# Tuning an antibody Fv against a KTSC domain-containing protein

The target, a KTSC domain-containing protein: MERIPVQSSNLASVGYDSGTATLEVEFLSGAVYQYFGVPESVYEGLLNAPSKGRYLDQFVKKAGYSYARIA

The starting antibody Fv: VH: QVQLVQSGAEVKKPGASVKVSCKAFGYTFTGYFIHWVRQAPGQGLEWVGWIYPKKGNANYAQKFQGRVTMTRDTSISTAYMELSRLRSDDTAVYYCARRGDLRVILAIWGQGTMVTVSS VL: DIQMTQSPSSVSASVGDRVTIACRASESVDDPLNWYQQRPGKAPQLLIYAADTLQSGVPSRFSGSGSGTDFTLTINSLQPEDFATYYCQQTATMPYTFGGGTKLEIK

The predicted pose of the binder on its target:
Amino acid sequence: MERIPVQSSNLASVGYDSGTATLEVEFLSGAVYQYFGVPESVYEGLLNAPSKGRYLDQFVKKAGYSYARIA
Amino acid sequence: QVQLVQSGAEVKKPGASVKVSCKAFGYTFTGYFIHWVRQAPGQGLEWVGWIYPKKGNANYAQKFQGRVTMTRDTSISTAYMELSRLRSDDTAVYYCARRGDLRVILAIWGQGTMVTVSS
Amino acid sequence: DIQMTQSPSSVSASVGDRVTIACRASESVDDPLNWYQQRPGKAPQLLIYAADTLQSGVPSRFSGSGSGTDFTLTINSLQPEDFATYYCQQTATMPYTFGGGTKLEIK
């Protein structure tokens, strides 16, 4: 999945595949996670958030999406 | 008022197909995933899959892969579930349910559609 | 697939009783664990999400607890409208499996 680099203290890049409704997040640690069944509006919100780390925590990690670590 | 209204009961023979509709009211249809859940008489709930109406993409439980197709028509705010090659153990009430605003929960449910498969 | 096992499958109780319903996952499920209530002839309704958080409008006599593989739903001071079937559901991994249900019957 193609990812866009972001300015964040925790995240390196984020991507979204609209064909599968999958959000992909690369952390500065090098870990990469995929979140499944994510509305496109959540990805847009993450891109536009003042704090991407807090947005991810509140609206992705704690929202109950299924996920997988892929790196 | 947010609600989901489903099509009426269906009686089908084994081997046929059924297509259940779910019309959405009172919210932006394309903004929320629609899930389908079924319940055989006297039995528990079984998740069938979801559709994302904005893009029309869907995800199905493996048990139904190859027999179920979920579609939508955004011009009439309606989701559809089609189940093919019906057999008697597909007899169930089929529910559509809308995802919650902030969480993967089934917040708004349709009234259910009884599908009976008998020879 | 994560299997969700509920116990008991049914329980008979009186108005005013405390009832506890268990749900066990075959694999660890962090907080994407939900509880639904289904009254006879009606669609299910959400009661609790994230294992322990009450949905808006749900009476405070309902509570959820647990983590990992073991979860409970507790109803304090049972009311006539609480006689229904209760289902847990996980959303940690697709398919989003439900427990087999616990039917709560009037004594």
């Amino acid at each position: 999945m193609e990812r866009i680099p972001v300015q964040s203290s925790n995240l390196a890049s984020v991507g979204y595949d609209s064909g599968t409704a999958t959000l992909e997040v690369e952390f500065l640690s090098g870990a990469v996670y995929q979140y499944f069944g994510v509305p496109e509006s959540v990805y847009e919100g993450l891109l536009n958030a003042p704090s991407k780390g807090r947005y991810l925590d509140q609206f992705v990690k704690k929202a109950g999406y299924s996920y997988a670590r892929i790196a | 008022q947010v609600q989901l209204v489903q099509s009426g009961a269906e009686v089908k023979k084994p081997g046929a197909s059924v297509k259940v509709s779910c019309k959405a009211f009172g919210y932006t249809f394309t903004g929320y995933f629609i899930h389908w859940v079924r319940q055989a008489p006297g039995q528990g709930l079984e998740w069938v899959g979801w559709i994302y109406p904005k893009k029309g993409n869907a995800n199905y439980a493996q048990k139904f892969q190859g027999r179920v197709t979920m579609t939508r028509d955004t011009s009439i705010s309606t989701a559809y579930m089609e189940l093919s090659r019906l057999r008697s153990d597909d007899t169930a009430v089929y529910y559509c349910a809308r995802r919650g605003d902030l969480r993967v929960i089934l917040a708004i449910w349709g009234q259910g559609t009884m599908v009976t498969v008998s020879s | 697939d994560i299997q969700m096992t509920q116990s008991p499958s049914s329980v008979s109780a009186s108005v005013g009783d405390r009832v506890t319903i268990a749900c066990r996952a075959s694999e660890s499920v962090d907080d994407p664990l939900n509880w639904y209530q289904q009254r006879p002839g009606k669609a299910p309704q959400l009661l609790i999400y994230a294992a322990d958080t009450l949905q808006s409008g749900v009476p405070s006599r309902f509570s959820g607890s647990g983590s990992g593989t073991d979860f409970t739903l507790t109803i304090n001071s049972l009311q006539p409208e609480d006689f229904a079937t209760y289902y847990c559901q996980q959303t940690a991994t697709m398919p989003y499996t439900f427990g087999g249900g616990t039917k709560l019957e009037i004594k």

The site brought together three stretches of the target. One ran through a loop at Ser18 and Gly19 to Ala21. Another led from Phe36 through the Gly37 to Pro39 loop and into a helix bearing Glu40 and Val42. The third ran from a helix at Phe59 through the Lys62 to Ser66 loop and on to Tyr67.

Antibody residues are marked VH or VL and numbered sequentially along each chain; unmarked residues belong to the target. All structures and outcomes here came from computational predictions of the interface, not from measurements. Each mutant was compared with the reference, the best design up to that point.

## The VH loops around Gly19, Pro39 and Tyr65

VH Asn57Phe sharply reduced predicted binding. The original asparagine, in CDR-H2, had rested against Gly19 and hydrogen-bonded to the backbone of Ser18 and Gly19. The mutant could not be placed confidently on the target, perhaps because a phenyl ring was too bulky to sit so close to that loop.

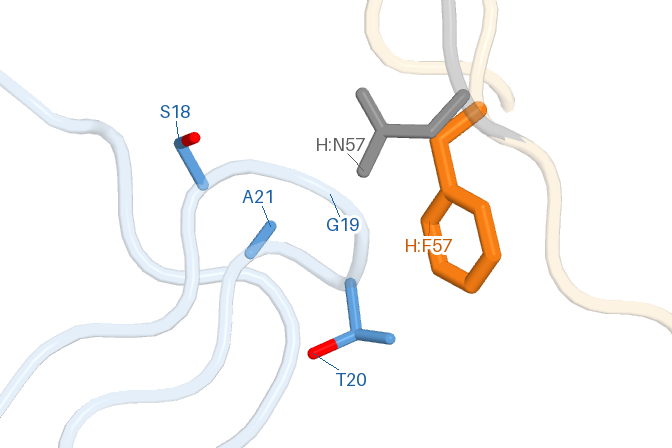
VH Asn57Phe beside Ser18, Gly19 and Ala21, with the old side chain in gray, the new one in orange and target residues in blue. Each close-up shows one of several predicted models, with close polar atoms joined by dashes; the text counts only contacts that most of the models share.

VH Lys55His + VH Arg99Tyr + VH Arg103Gln underperformed badly in silico and gave no reliable pose. In CDR-H2, VH Lys55 had touched Ser18. In CDR-H3, VH Arg99 had lain against Pro39 and Tyr65, hydrogen-bonding to the latter, while VH Arg103 had reached Ala63 and the Lys62 backbone. These long, positively charged side chains were replaced together, so the loss could not be assigned to any one.

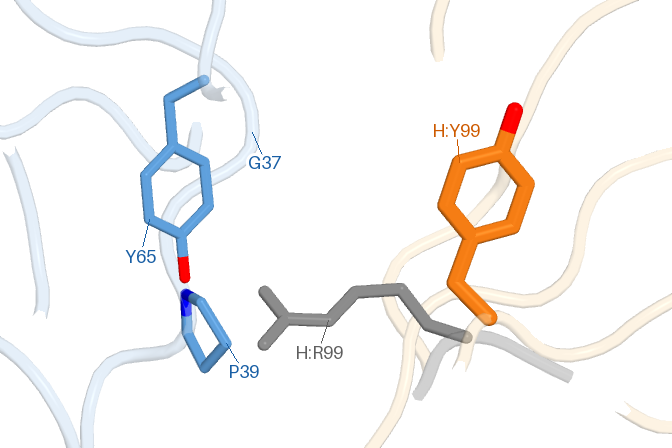
VH Arg99Tyr near Gly37, Pro39 and Tyr65, with the mutant laid onto the reference pose.

With VH Phe33Ser, the Fv was predicted to bind far more weakly. This CDR-H1 ring had covered Ala21, Gly37, Val38 and Pro39. A small, polar serine probably could not replace so broad a nonpolar contact, and no convincing complex emerged.

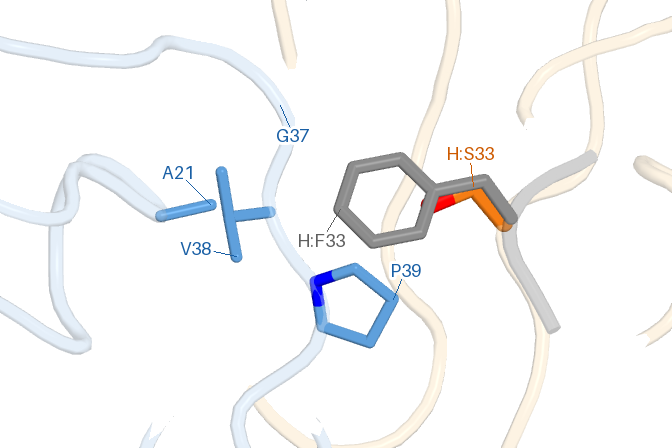
VH Phe33Ser overlaid on the reference pose, with Ala21, Gly37, Val38 and Pro39.

VH Val104Met caused a large drop in predicted binding. The CDR-H3 valine had nestled against Gly64 and Tyr65 while its backbone hydrogen-bonded to that of Ala63. The mutant's placement was uncertain, but such a close approach may have left little room for a longer side chain.

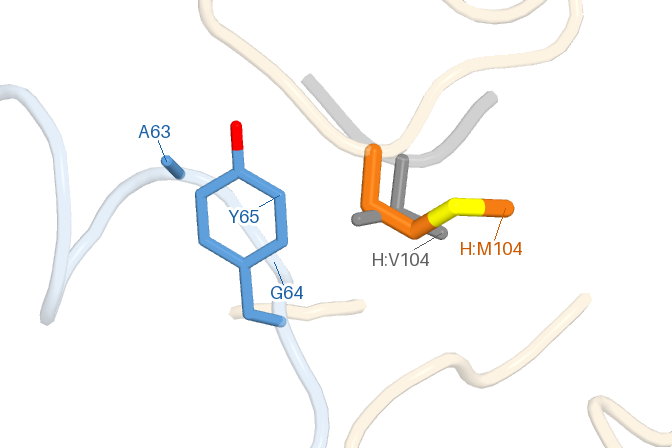
VH Val104Met next to Ala63, Gly64 and Tyr65.

VH Lys55Arg improved predicted binding and became the new reference. Arginine kept the lysine's contact with Ser18 and added a salt bridge to Glu40. Neighboring VH Lys54, already paired with that glutamate, now packed against it too. Arginine's longer reach and broader charged tip likely helped it engage the acid.

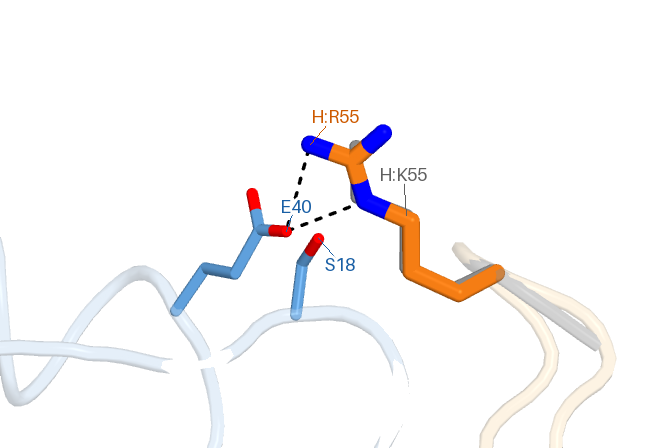
VH Lys55Arg with Ser18 and Glu40.

## CDR-H3 and CDR-L1 along Phe59 to Tyr67

VH Ile105Pro outperformed the reference in silico and was carried forward. The isoleucine had made no consistent contact, and proline only grazed Ala63. Nearby, however, VH Arg99 gained packing against Ala63 and a hydrogen bond to its backbone, and VH Leu102 reached Val42. Proline restricts the backbone, so it may have favored a better-fitting CDR-H3 shape. The gain came despite lost packing of VH Arg55 on Ser18 and VH Asn57 on Gly19, and a lost hydrogen bond from VH Arg103 to Lys62.

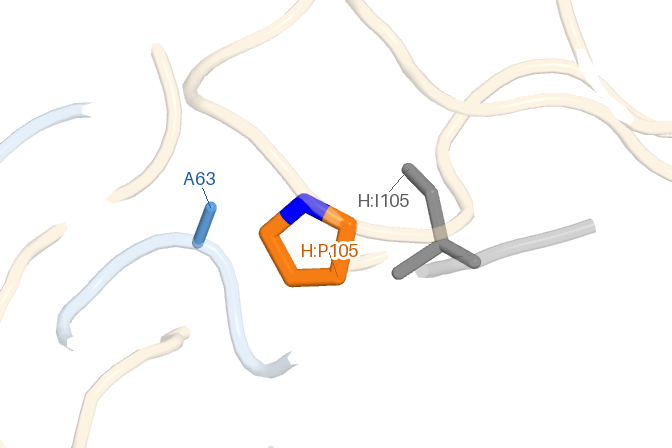
VH Ile105Pro beside Ala63.

VL Pro32Arg left predicted binding essentially unchanged, and the reference stood. The CDR-L1 proline had touched Gly64 and Tyr67. Arginine kept both, reached Lys61 and hydrogen-bonded to the Tyr65 backbone, while VL Tyr96 engaged Ser66. The contacts did not explain why this richer interface brought no advantage.

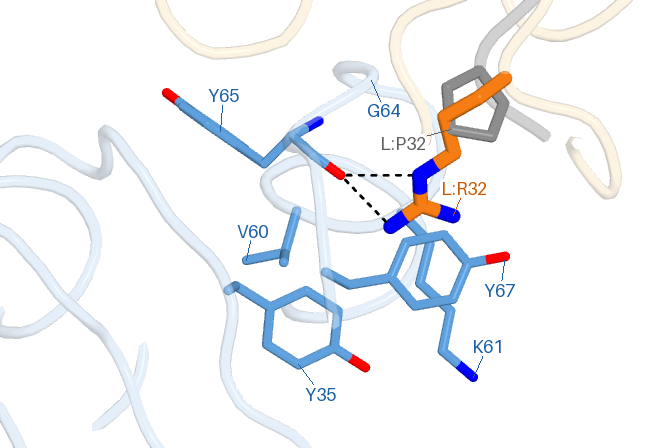
VL Pro32Arg among Lys61, Gly64, Tyr65 and Tyr67.

Predicted binding fell steeply with VH Leu102Met. Leucine had sat against Val42 and Phe59, a hydrophobic patch formed by two helices, and the mutant found no dependable pose. Since methionine is also nonpolar, its longer, more flexible shape was the likelier problem.

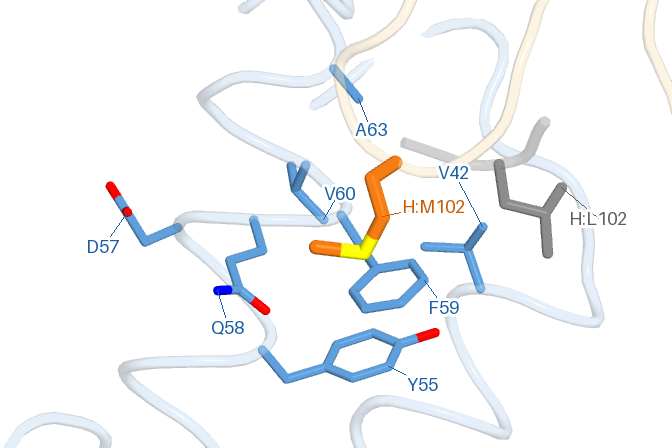
VH Leu102Met laid onto the reference pose near Val42, Phe59 and Ala63.

The VH Arg99Ser mutant was predicted to bind much more weakly. Arginine had stretched along Ala63 and Tyr65, donating a hydrogen bond to the Ala63 backbone. Serine was presumably too short for either job, though the complex could not be modelled with confidence.

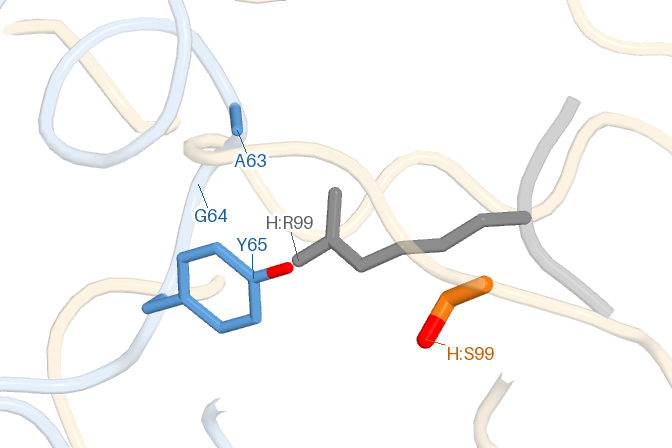
VH Arg99Ser superimposed on the reference pose, with Ala63, Gly64 and Tyr65.

VH Arg103Tyr underperformed by a wide margin in silico. In the reference, this arginine leaned on Phe59. A tyrosine might seem a natural partner for that ring, yet no trustworthy pose resulted. The position may have needed arginine's flexibility or charge, which the packing contact alone did not reveal.

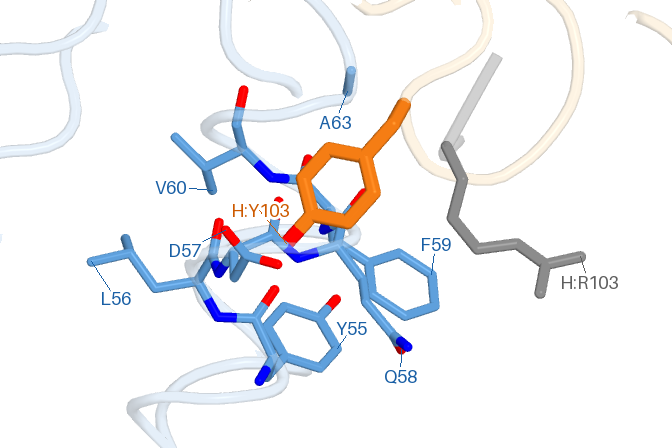
VH Arg103Tyr placed on the reference pose near Gln58, Phe59 and Ala63.

## Across the VH and VL sides of the site

VH Asn57Thr + VL Pro32Arg + VL Met94Leu was predicted to bind more tightly, and all three substitutions entered the reference. VH Thr57 gave up the asparagine's hydrogen bond to the Gly19 backbone and only brushed that residue. VL Arg32 again added contacts with Lys61 and the Tyr65 backbone. In CDR-L3, VL Leu94 lay against Ser66, whereas methionine had touched Phe36, which VH Trp50 now picked up.

VL Pro32Arg alone had been neutral, so the gain apparently needed at least one of its companions. The result also suggested that bulk, more than a missing hydrogen bond, had been the trouble with VH Asn57Phe.

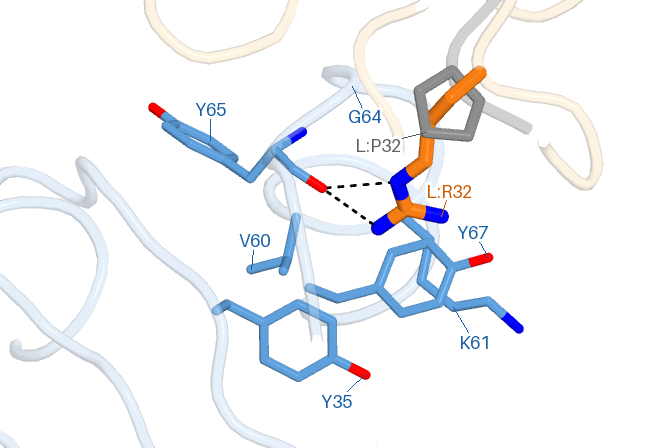
VL Pro32Arg with Lys61, Gly64, Tyr65 and Tyr67 around it.

VH Leu102Thr reduced predicted binding. Threonine still touched Val42 but lost Phe59. New hydrogen bonds, from its backbone to Tyr65 and from VH Thr57 to the Gly19 backbone, did not make up the difference. Together with the more damaging methionine, this suggested that the patch suited leucine's particular size and branching.

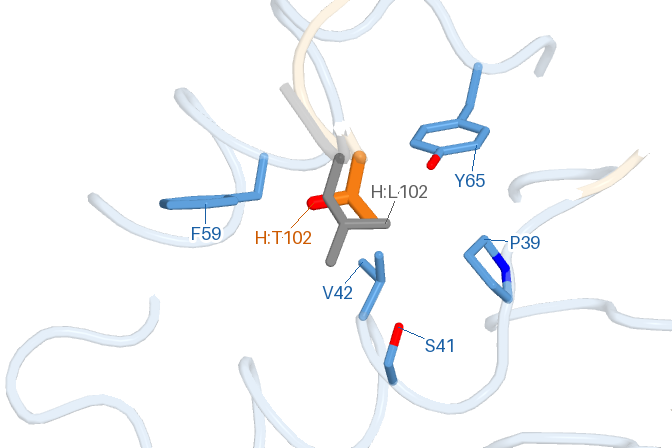
VH Leu102Thr near Val42, Phe59 and Tyr65.

For VH Tyr52Gln + VL Arg32Ile + VL Ala92Gly, predicted binding was greatly reduced. The CDR-H2 tyrosine had covered Ala21, Pro39 and Glu40 and hydrogen-bonded to the Glu40 backbone; glutamine merely skimmed Ser18, Gly19 and Ala21. Around it, VH Arg55 lost its salt bridge, VH Lys54 its packing on Glu40, and VH Phe33 its contact with Val38, although VH Arg55 gained a hydrogen bond to Ser18.

VL Ile32 kept Gly64 and Tyr67 but let go of Lys61 and the Tyr65 backbone. In CDR-L3, VL Gly92 retained the backbone hydrogen bond with Tyr67 but lost alanine's packing against it. With losses on both chains, no single substitution could be blamed.

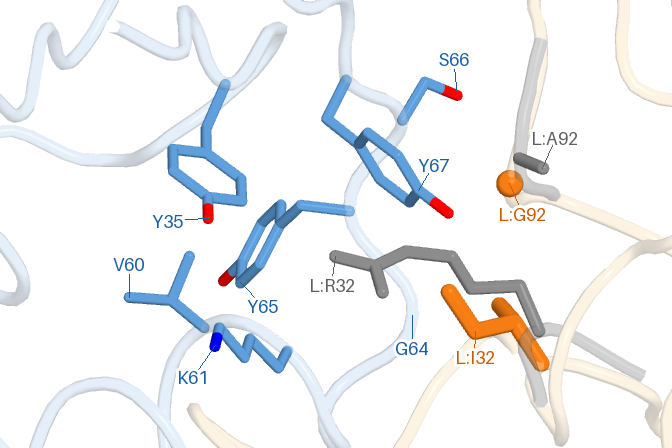
VL Arg32Ile and VL Ala92Gly beside Lys61, Gly64, Tyr65 and Tyr67.

## CDR-L2 and CDR-L3 at Lys62 and Ser66

VL Ala50Val underperformed the reference in silico. Both residues touched Lys62 from CDR-L2, so the differences lay elsewhere. VH Leu102 lost Phe59, VL Ala92 stopped packing against Tyr67, and VL Arg32 traded packing on Lys61 for a hydrogen bond to its backbone. The bulkier valine may have nudged the Fv out of its close fit.

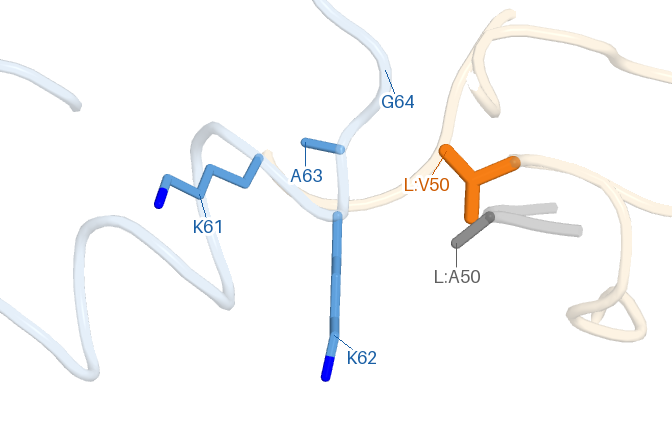
VL Ala50Val alongside Lys61, Lys62, Ala63 and Gly64.

VL Tyr96Trp made no appreciable difference to predicted binding and was not kept. The CDR-L3 tyrosine had made only glancing contact with Gly64 and Ser66. Tryptophan hydrogen-bonded to Ser66, but VH Arg99 no longer packed against Ala63, and these effects may have cancelled.

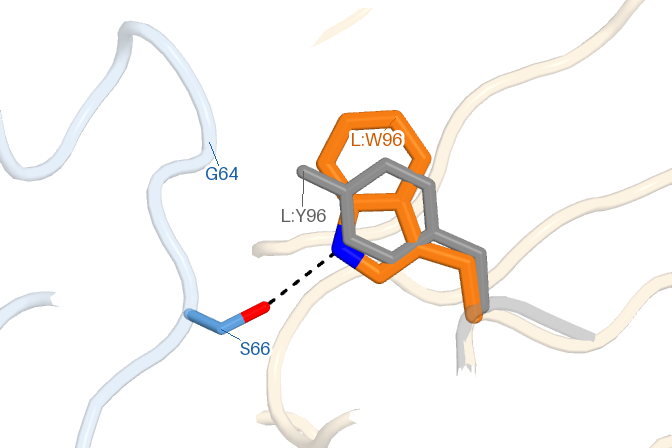
VL Tyr96Trp with Gly64 and Ser66.

## The whole interface

The best design carried VH Lys55Arg + VH Asn57Thr + VH Ile105Pro + VL Pro32Arg + VL Met94Leu. It was predicted to bind far more tightly than the starting Fv, with a confidently modelled interface.

Its sequence: VH: QVQLVQSGAEVKKPGASVKVSCKAFGYTFTGYFIHWVRQAPGQGLEWVGWIYPKRGTANYAQKFQGRVTMTRDTSISTAYMELSRLRSDDTAVYYCARRGDLRVPLAIWGQGTMVTVSS VL: DIQMTQSPSSVSASVGDRVTIACRASESVDDRLNWYQQRPGKAPQLLIYAADTLQSGVPSRFSGSGSGTDFTLTINSLQPEDFATYYCQQTATLPYTFGGGTKLEIK

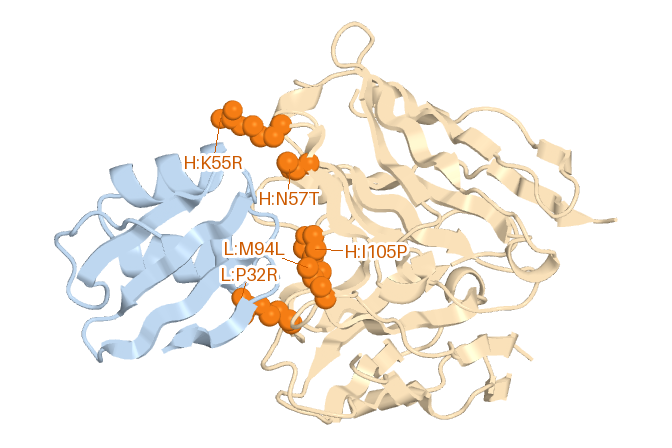
The final complex, with the target in pale blue, the Fv in pale orange and side chains that differ from the start as orange spheres.

Around Pro39, the predictions favored aromatic cover from VH Phe33 and probably VH Tyr52, which was only changed in combination. At Glu40 they favored positive charge, supplied by VH Lys54 and VH Arg55. In CDR-H3 they preferred arginine at VH 99 and VH 103, leucine at VH 102 against Val42 and Phe59, a compact valine at VH 104 and proline at VH 105. On the VL side, the best design used the backbones of VL Thr91 and VL Ala92 to pair with Ser66 and Tyr67, while VL 32 tolerated proline or arginine and VL 96 tyrosine or tryptophan.

The predictions argued against larger side chains at VH 57, VH 104 and VL 50, which sat close to target loops, and against small polar replacements at VH 33, VH 99 and VH 102. Overall, they favored preserving a snug fit over simply adding hydrogen bonds.